# Antibody side-chain swaps against a LytTR domain

The target is a LytTR family DNA-binding domain-containing protein from Agathobacter sp.: MPYNDIMYIEKNGHDVILHTTSNVFVERISLNEISKRLPVFFIRAHKSYIVNINKVLSLRINELFLPNNVTIPVSRSYLTNIKKKLLEIAR

The starting binder is an antibody Fv: VH: EVQLVESGGGLVQPGGSLRLSCAASGFTFSDYNMNWVRQAPGKGLEWVGFILNKAEFYTTEYSTSVKGRFTISRDNSKNTLYLQMNSLRAEDTAVYYCARENEDGAFDFWGQGTLVTVSS VL: DIQMTQSPSSLSASVGDRVTITCRASSSVSPVHWYQQKPGKAPKLLIYDKSKLQSGVPSRFSGSGSGTDYTLTISSLQPEDFATYYCQQSYSVAVTFGQGTKLEIK

The predicted pose of the binder on its target:
């Protein structure tokens, strides 16, 4: 499966749920472990979420808006670096 | 047994500089975001700034009251957090605490504090 | 900065009383945390993320709320609970604390 199709990855106990625009996939792995395998355009947004920054439509006050009316919360500890990354790709 | 121990406080004149240290033990220091919080005598708690963990590239942020004058750094090989304070003012007089941040953004462990007095 | 306003600023109560302290934010925030501070000591985390009890904190402490309004409750006040209590938002990069509520023995 191409990484490009994944919008975001969600923690679910000992598994992660990989969300694409049309399907979901489940893998037995932690968010910390899967993050080591991901391309650099995946960024941590929350203790429970990793986001494909190329799929982000906007950031509004601690929420990332993605396609299909998906909103992802952004924790305080990830806000500064997410803002930096969004500025980089907007150029 | 998480422990945080601040040191380096003391009396300093306005316009002076001081460096505080926070020695950490009992946890993997590089995995944690660290914060400085101060409390003026008889007053409430005021956030000073943070330094993020290794995964977040040690990014720093500061309160507007200290930005440009204070610098937070860390030496993970020594398990030590630092606060460099320059251009000190009377209103910087406070007990300075270092605090560890948990995954929910709460400060789950604090040091005992070190007193900084800025006076002529 | 997001303002956190605690109510009341001070409170007298007797051992065994049920005590409620409120915290109101100037705009909607999440998460909110609660700390206890005794004279000459560092703050101690009690409740994090609105309602989660920190390890080692007695179950008589509880938290609730959402949006702008948050509460800390002590169900049966004990002698060791006389302290100053602070709420804190960690929604924004610049965290802010309430001004504190001093809980005194009646």
């Amino acid at each position: 499966m191409p990484y490009n199709d994944i919008m975001y990855i969600e923690k679910n106990g000992h598994d992660v749920i990989l969300h694409t625009t049309s399907n979901v996939f489940v893998e037995r792995i932690s968010l910390n472990e899967i993050s080591k395998r991901l391309p650099v355009f995946f960024i941590r947004a929350h203790k429970s979420y990793i986001v494909n920054i190329n799929k982000v439509l906007s950031l509004r006050i601690n929420e990332l808006f993605l396609p299909n009316n998906v909103t992802i919360p952004v924790s305080r500890s990830y806000l500064t670096n997410i803002k930096k990354k969004l500025l980089e790709i907007a150029r | 047994e998480v422990q945080l121990v601040e040191s380096g406080g003391g009396l300093v004149q306005p316009g002076g500089s001081l460096r505080l240290s926070c020695a950490a033990s009992g946890f993997t220091f590089s995995d944690y975001n660290m914060n400085w919080v101060r409390q003026a005598p008889g007053k409430g708690l005021e956030w000073v700034g943070f330094i993020l963990n290794k995964a977040e590239f040690y990014t720093t942020e500061y309160s507007t009251s200290v930005k440009g004058r204070f610098t937070i750094s860390r030496d993970n090989s020594k398990n030590t957090l630092y606060l460099q304070m320059n251009s000190l003012r009377a209103e910087d007089t406070a007990v300075y605490y270092c605090a560890r941040e948990n995954e929910d953004g709460a400060f789950d462990f604090w040091g005992q504090g070190t007193l900084v007095t800025v006076s002529s | 900065d997001i303002q956190m306003t605690q109510s009341p600023s001070s409170l007298s109560a007797s051992v065994g009383d049920r005590v409620t302290i409120t915290c109101r934010a100037s705009s909607s925030v999440s998460p909110v945390h609660w700390y206890q501070q005794k004279p000459g000591k560092a703050p101690k985390l009690l409740i994090y993320d609105k309602s989660k009890l920190q390890s080692g904190v007695p179950s008589r402490f509880s938290g609730s709320g959402s949006g702008t309004d948050y509460t800390l409750t002590i169900s049966s006040l004990q002698p060791e609970d006389f302290a100053t209590y602070y709420c804190q938002q960690s929604y924004s990069v610049a965290v802010t604390f309430g001004q504190g509520t001093k809980l005194e023995i009646k």

Residues are numbered sequentially along each chain, and binder residues are marked heavy or light. All structures and binding effects here are model predictions, so experiments might show something different.

The target site comprises loop residues Lys47, Asn62, Arg76, Ser77 and Tyr78, and helical residues Leu79, Thr80, Asn81 and Lys84. At the start, target Arg76 forms a salt bridge with heavy Glu101 and hydrogen bonds with heavy Asn35 and the light CDR-L3 backbone. Each design is built on and compared with the reference, the best design so far.

## Light serine 90 to glutamine

Is binding lost when light serine 90 becomes glutamine?

Prediction: Yes, it declines sharply.

Light Ser90, in CDR-L3, only grazes target Arg76. The swap leaves no reliable pose, perhaps because the longer glutamine crowds the loop holding that arginine. The starting design remains the reference.

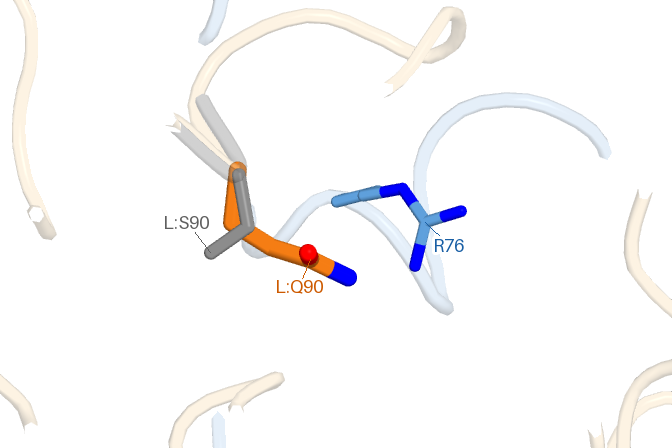
Light serine 90 to glutamine, overlaid on the reference pose by target Arg76, with the old side chain gray, the new one orange and target residues blue. Throughout, dashed lines are the polar contacts of just the one model drawn; the text goes by what most predictions agree on, which may be fewer bonds.

## Heavy glutamate 103 to glutamine

How would you describe the impact of swapping heavy glutamate 103 to glutamine?

Prediction: Strongly negative, most likely.

Heavy Glu103, in CDR-H3, has marginal contact with target Lys47. Glutamine keeps the shape but removes the charge, and the placement becomes uncertain. Attraction to the lysine may matter even without a salt bridge. The swap is dropped.

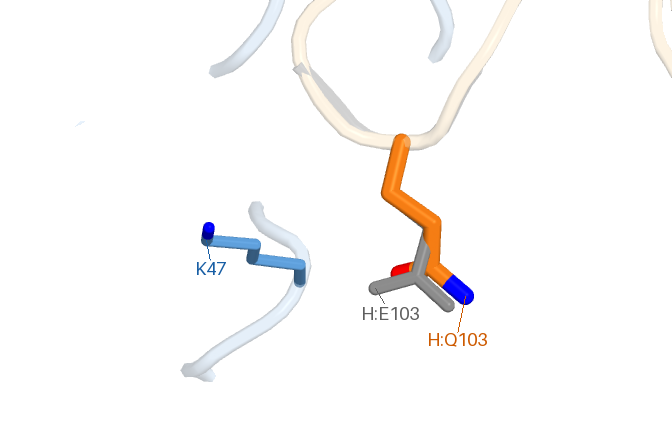
Heavy glutamate 103 to glutamine, overlaid on the reference pose by target Lys47.

## Heavy leucine 52 to phenylalanine, light lysine 52 to tryptophan

Does swapping heavy leucine 52 to phenylalanine and light lysine 52 to tryptophan favour or disfavour binding?

Prediction: It strongly disfavours binding.

Heavy Leu52, in CDR-H2, rests against target Ser77, while light Lys52, in CDR-L2, sits near the similarly charged target Lys47. Removing that repulsion sounds helpful, yet no dependable pose emerges. Either rigid ring could be responsible, and neither is kept.

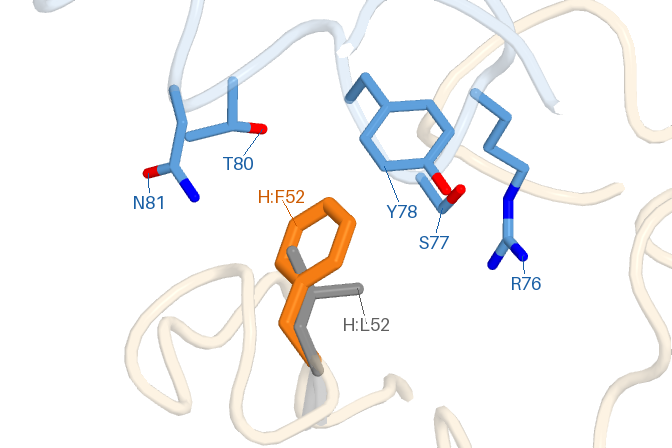
Heavy leucine 52 to phenylalanine, overlaid on the reference pose by target Arg76, Ser77, Tyr78, Thr80 and Asn81.

## Heavy phenylalanine 50 and leucine 52 to tyrosine

Is binding lost when heavy phenylalanine 50 and leucine 52 both become tyrosine?

Prediction: Yes, it falls steeply.

These CDR-H2 residues lie against target Arg76 and Ser77, respectively. With two tyrosines the pose is uncertain. The added hydroxyl at 50 or the ring at 52 may fit poorly, but this design cannot separate them. Both are discarded.

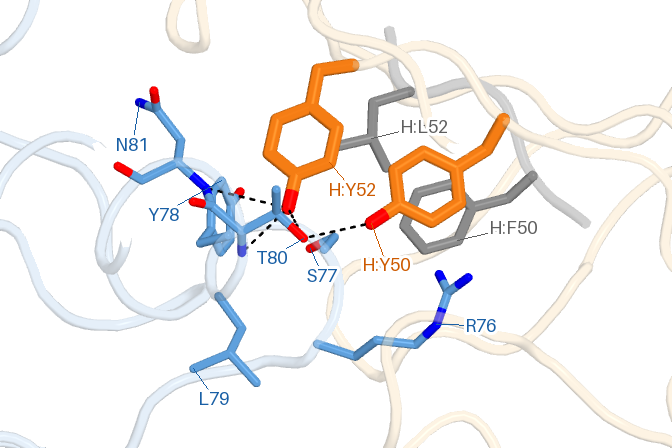
Heavy phenylalanine 50 and leucine 52 to tyrosine, with target Arg76 through Asn81.

## Heavy asparagine 33 to threonine

What impact does swapping heavy asparagine 33 to threonine have on binding?

Prediction: Negligible, most likely.

Either small polar side chain at this CDR-H1 position just brushes target Ser77. Elsewhere, heavy Glu101 gains a hydrogen bond to target Ser77 and heavy Glu103 settles against target Lys47, while heavy Thr59 stops packing against target Thr80. These shifts may cancel, and the reference stands.

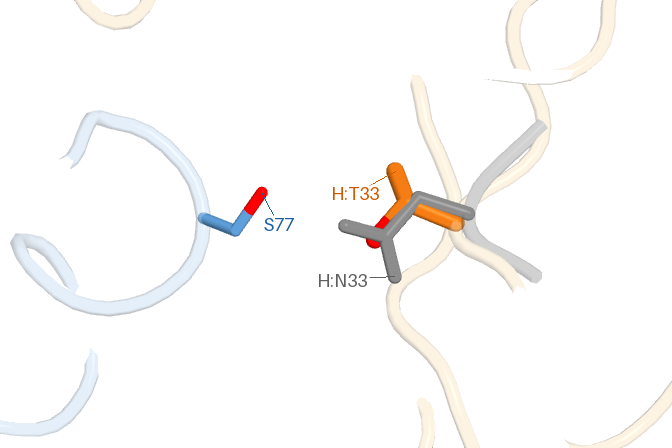
Heavy asparagine 33 to threonine, with target Ser77.

## Light tyrosine 91 to glutamine

Does swapping light tyrosine 91 to glutamine favour or disfavour binding?

Prediction: It does neither.

Light Tyr91, in CDR-L3, leans on target Ile61 and Asn62, and its backbone hydrogen-bonds to Asn62. Glutamine gives up Ile61 but keeps both interactions with Asn62, suggesting that the ring is dispensable. The reference is unchanged.

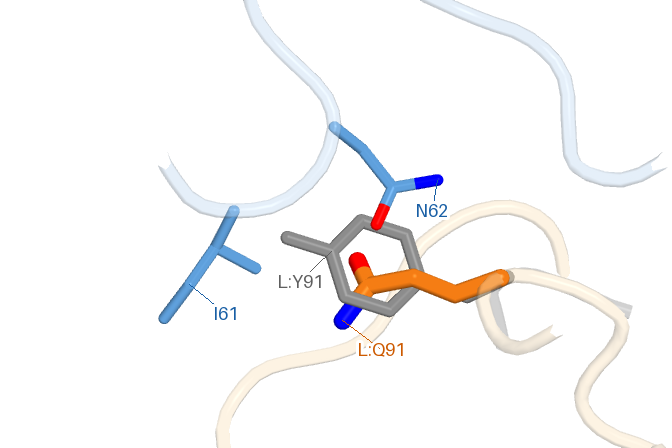
Light tyrosine 91 to glutamine, with target Ile61 and Asn62.

## Heavy glutamate 56 to leucine

Is binding lost when heavy glutamate 56 becomes leucine?

Prediction: Yes, it drops substantially.

Heavy Glu56, in CDR-H2, lies against target Tyr78 and hydrogen-bonds to target Asn81 through both side chain and backbone. With leucine the antibody adopts a different pose, and this position offers only a backbone hydrogen bond to target Thr80. Losing the carboxylate probably removes a polar anchor, so glutamate stays.

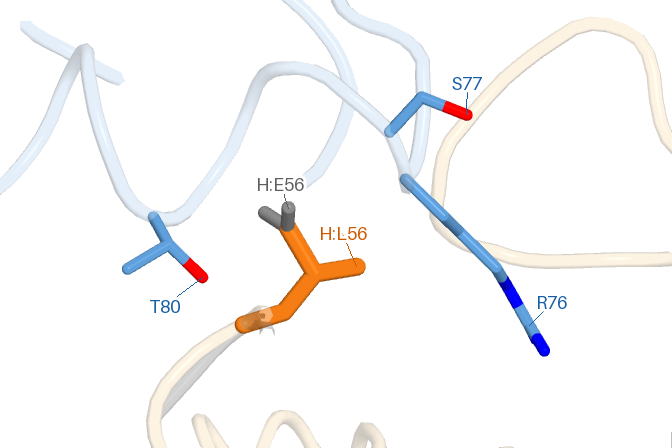
Heavy glutamate 56 to leucine, with the old binder overlaid on the new pose by target Arg76, Ser77 and Thr80.

## Heavy threonine 59 to isoleucine

How does swapping heavy threonine 59 to isoleucine affect binding?

Prediction: Very negatively, most likely.

Heavy Thr59, in CDR-H2, nestles against target Thr80 and hydrogen-bonds to target Asn81. Isoleucine is also branched, but larger and without a hydroxyl, which plausibly suits this polar helix poorly. No trustworthy pose results, and threonine is retained.

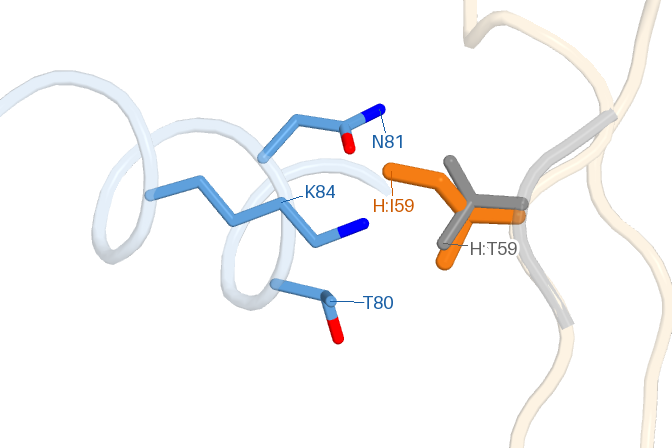
Heavy threonine 59 to isoleucine, overlaid on the reference pose by target Thr80, Asn81 and Lys84.

## Heavy asparagine 35 to valine, heavy aspartate 104 to tryptophan

Does swapping heavy asparagine 35 to valine and heavy aspartate 104 to tryptophan favour or disfavour binding?

Prediction: It greatly disfavours binding.

Heavy Asn35, in CDR-H1, hydrogen-bonds to target Arg76, and heavy Asp104, in CDR-H3, forms a salt bridge with target Lys47. The hydrophobic replacements cannot reproduce these interactions, which may explain the unresolved pose. Their separate costs are unknown, and both are dropped.

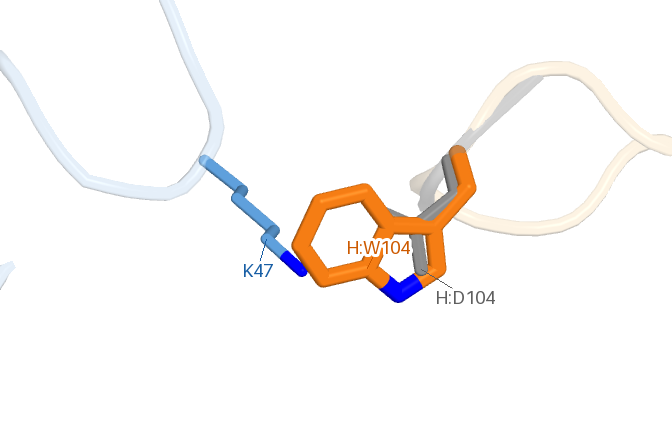
Heavy aspartate 104 to tryptophan, overlaid on the reference pose by target Lys47.

## Heavy phenylalanine 107 to leucine

Is binding lost when heavy phenylalanine 107 becomes leucine?

Prediction: Yes, it declines markedly.

Heavy Phe107, in CDR-H3, scarcely reaches target Arg76, yet with leucine the complex has no reliable arrangement. So faint a contact does not explain the loss; the ring may support the antibody's own structure. The reference stands.

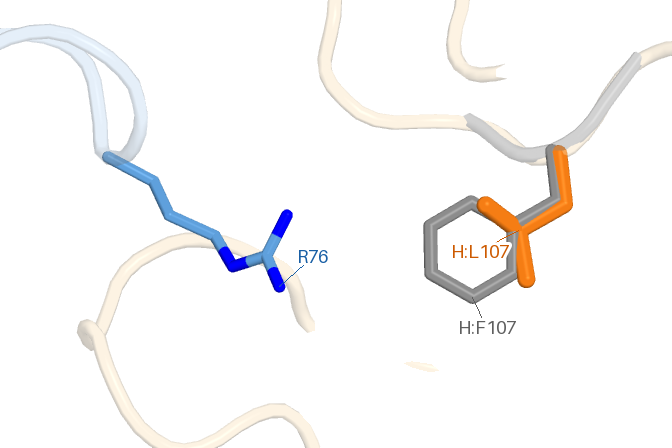
Heavy phenylalanine 107 to leucine, overlaid on the reference pose by target Arg76.

## Heavy phenylalanine 107 to isoleucine

How would you describe the impact of swapping heavy phenylalanine 107 to isoleucine?

Prediction: Strongly negative, most likely.

Isoleucine also leaves the pose uncertain. Both replacements are hydrophobic but smaller and nonaromatic, suggesting that the size or shape of the ring near target Arg76 matters. Phenylalanine stays.

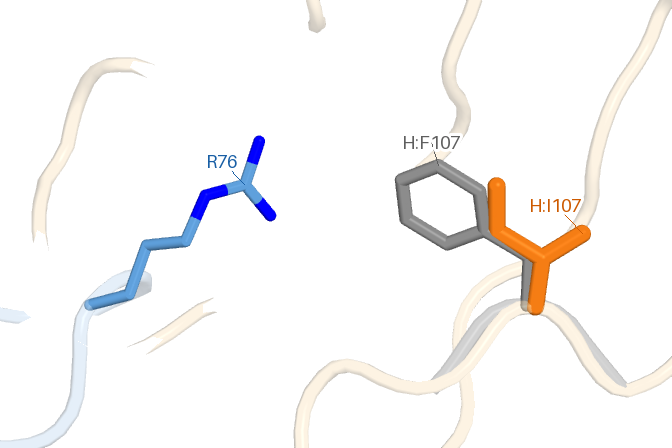
Heavy phenylalanine 107 to isoleucine, overlaid on the reference pose by target Arg76.

## Light tyrosine 91 to methionine

Does swapping light tyrosine 91 to methionine favour or disfavour binding?

Prediction: It favours binding.

Like glutamine, methionine loses tyrosine's contact with target Ile61 while keeping the packing and backbone hydrogen bond with target Asn62. The contacts therefore do not explain its advantage, though a flexible, nonpolar side chain may fit more comfortably. This design becomes the reference.

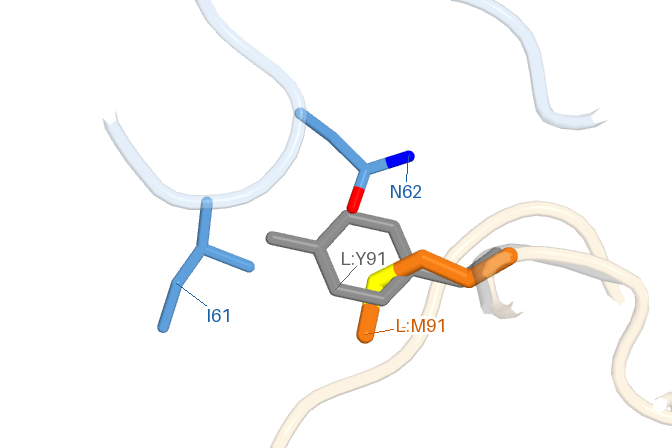
Light tyrosine 91 to methionine, with target Ile61 and Asn62.

## Heavy aspartate 104 to glutamate, light serine 92 to glycine

Is binding lost on swapping heavy aspartate 104 to glutamate and light serine 92 to glycine?

Prediction: Yes, it falls sharply.

Heavy Asp104 pairs with target Lys47, and the backbone of light Ser92 hydrogen-bonds to target Arg76. Both interactions remain chemically possible, but no convincing pose appears. The longer acid might misalign its salt bridge, or glycine might loosen CDR-L3. Neither swap is kept.

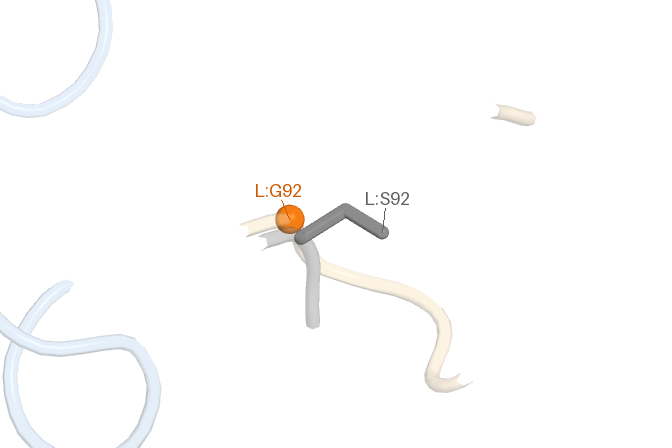
Light serine 92 to glycine, overlaid on the reference pose, with no target residue near enough to draw.

## Heavy threonine 59 and light lysine 52 to tyrosine

What impact does swapping heavy threonine 59 and light lysine 52 to tyrosine have on binding?

Prediction: Very negative, most likely.

Heavy Thr59 meets target Thr80 and Asn81, while light Lys52 faces target Lys47. The pose is again undetermined. As with isoleucine, extra bulk at heavy 59 may be unwelcome, though the light swap could also contribute. Both are set aside.

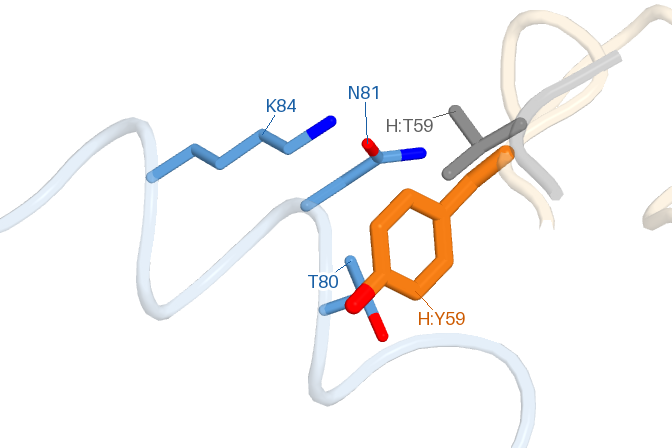
Heavy threonine 59 to tyrosine, overlaid on the reference pose by target Thr80, Asn81 and Lys84.

## Heavy phenylalanine 50 to proline

Does swapping heavy phenylalanine 50 to proline favour or disfavour binding?

Prediction: It strongly disfavours binding.

Heavy Phe50 lies against target Arg76, and aromatic rings make good partners for arginine. Proline removes that surface and may distort the backbone, either of which could explain the lack of a credible pose. The reference stands.

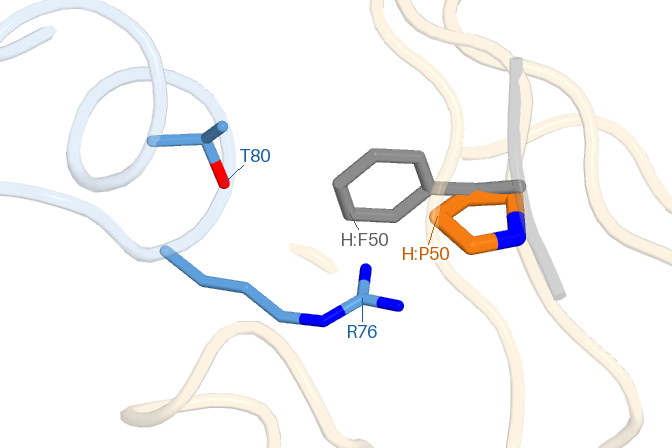
Heavy phenylalanine 50 to proline, overlaid on the reference pose by target Arg76 and Thr80.

## Light valine 93 to serine

Is binding lost when light valine 93 becomes serine?

Prediction: Yes, it declines steeply.

Light Val93, in CDR-L3, touches target Leu79 and hydrogen-bonds to target Arg76 through its backbone. Serine leaves the placement unreliable, possibly because valine's branched, nonpolar side chain suits the leucine or steadies the loop. Valine stays.

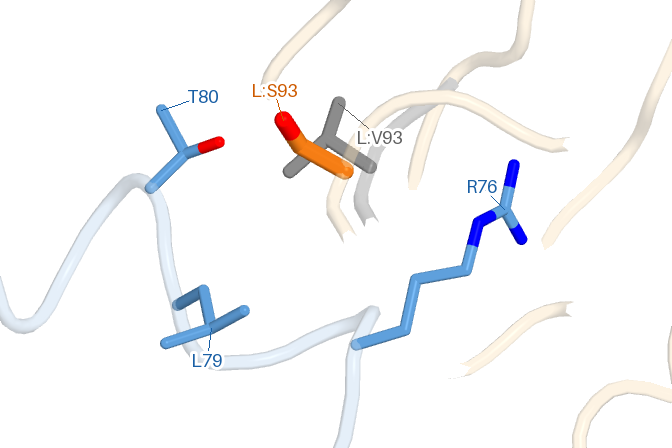
Light valine 93 to serine, overlaid on the reference pose by target Arg76, Leu79 and Thr80.

## Heavy leucine 52 to arginine, heavy phenylalanine 57 to tryptophan

How would you describe the impact of swapping heavy leucine 52 to arginine and heavy phenylalanine 57 to tryptophan?

Prediction: Positive, most likely.

Where heavy Leu52 rests against target Ser77, arginine hydrogen-bonds to the backbone of target Arg76. Its flexible reach may offer what the earlier rings could not. Where heavy Phe57 skims target Asn81, tryptophan, which has a ring NH, hydrogen-bonds to it.

Nearby, the heavy Ala55 backbone gains a hydrogen bond to target Asn81, and heavy Glu56 gains contact with target Ser77 and a hydrogen bond to the target Leu79 backbone. Hydrogen bonds are lost from heavy Asn35 to target Arg76, and from heavy Thr59 and the heavy Glu56 backbone to target Asn81. Neither swap can be credited alone, and both enter the reference.

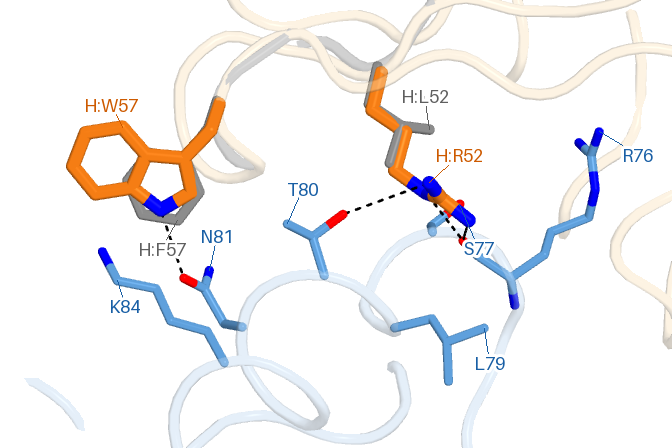
Heavy leucine 52 to arginine and phenylalanine 57 to tryptophan, with the old binder overlaid on the new pose by target Arg76, Ser77, Leu79, Thr80, Asn81 and Lys84.

## What does this target want from a binder?

The best design, predicted to bind better than the start, carries light Met91, heavy Arg52 and heavy Trp57: VH: EVQLVESGGGLVQPGGSLRLSCAASGFTFSDYNMNWVRQAPGKGLEWVGFIRNKAEWYTTEYSTSVKGRFTISRDNSKNTLYLQMNSLRAEDTAVYYCARENEDGAFDFWGQGTLVTVSS VL: DIQMTQSPSSLSASVGDRVTITCRASSSVSPVHWYQQKPGKAPKLLIYDKSKLQSGVPSRFSGSGSGTDYTLTISSLQPEDFATYYCQQSMSVAVTFGQGTKLEIK

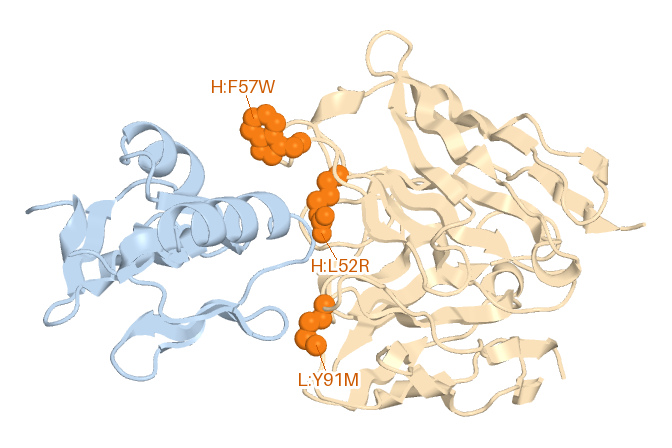
The final complex, with the target pale blue, the binder pale orange and changed side chains as orange spheres.

The predictions favour surrounding target Arg76 with an acid at heavy 101, phenylalanine at heavy 50, valine at light 95 and the backbone of light 92 and 93. Target Lys47 suits acidic neighbours: heavy Asp104 and light Asp49 form salt bridges with it, and heavy Glu103 appears to need its charge.

Along target Ser77 through Asn81, they favour hydrogen-bonding side chains: heavy Glu56, a compact Thr59, and Trp57 introduced together with Arg52. Methionine is preferred at light 91, although it makes no clear target contact in the final complex.

They argue against hydrophobic replacements at heavy 56 and 59, glutamine at light 90, serine at light 93, and losing the ring at heavy 50 or 107. Even residues that hardly meet the target can matter greatly to predicted binding.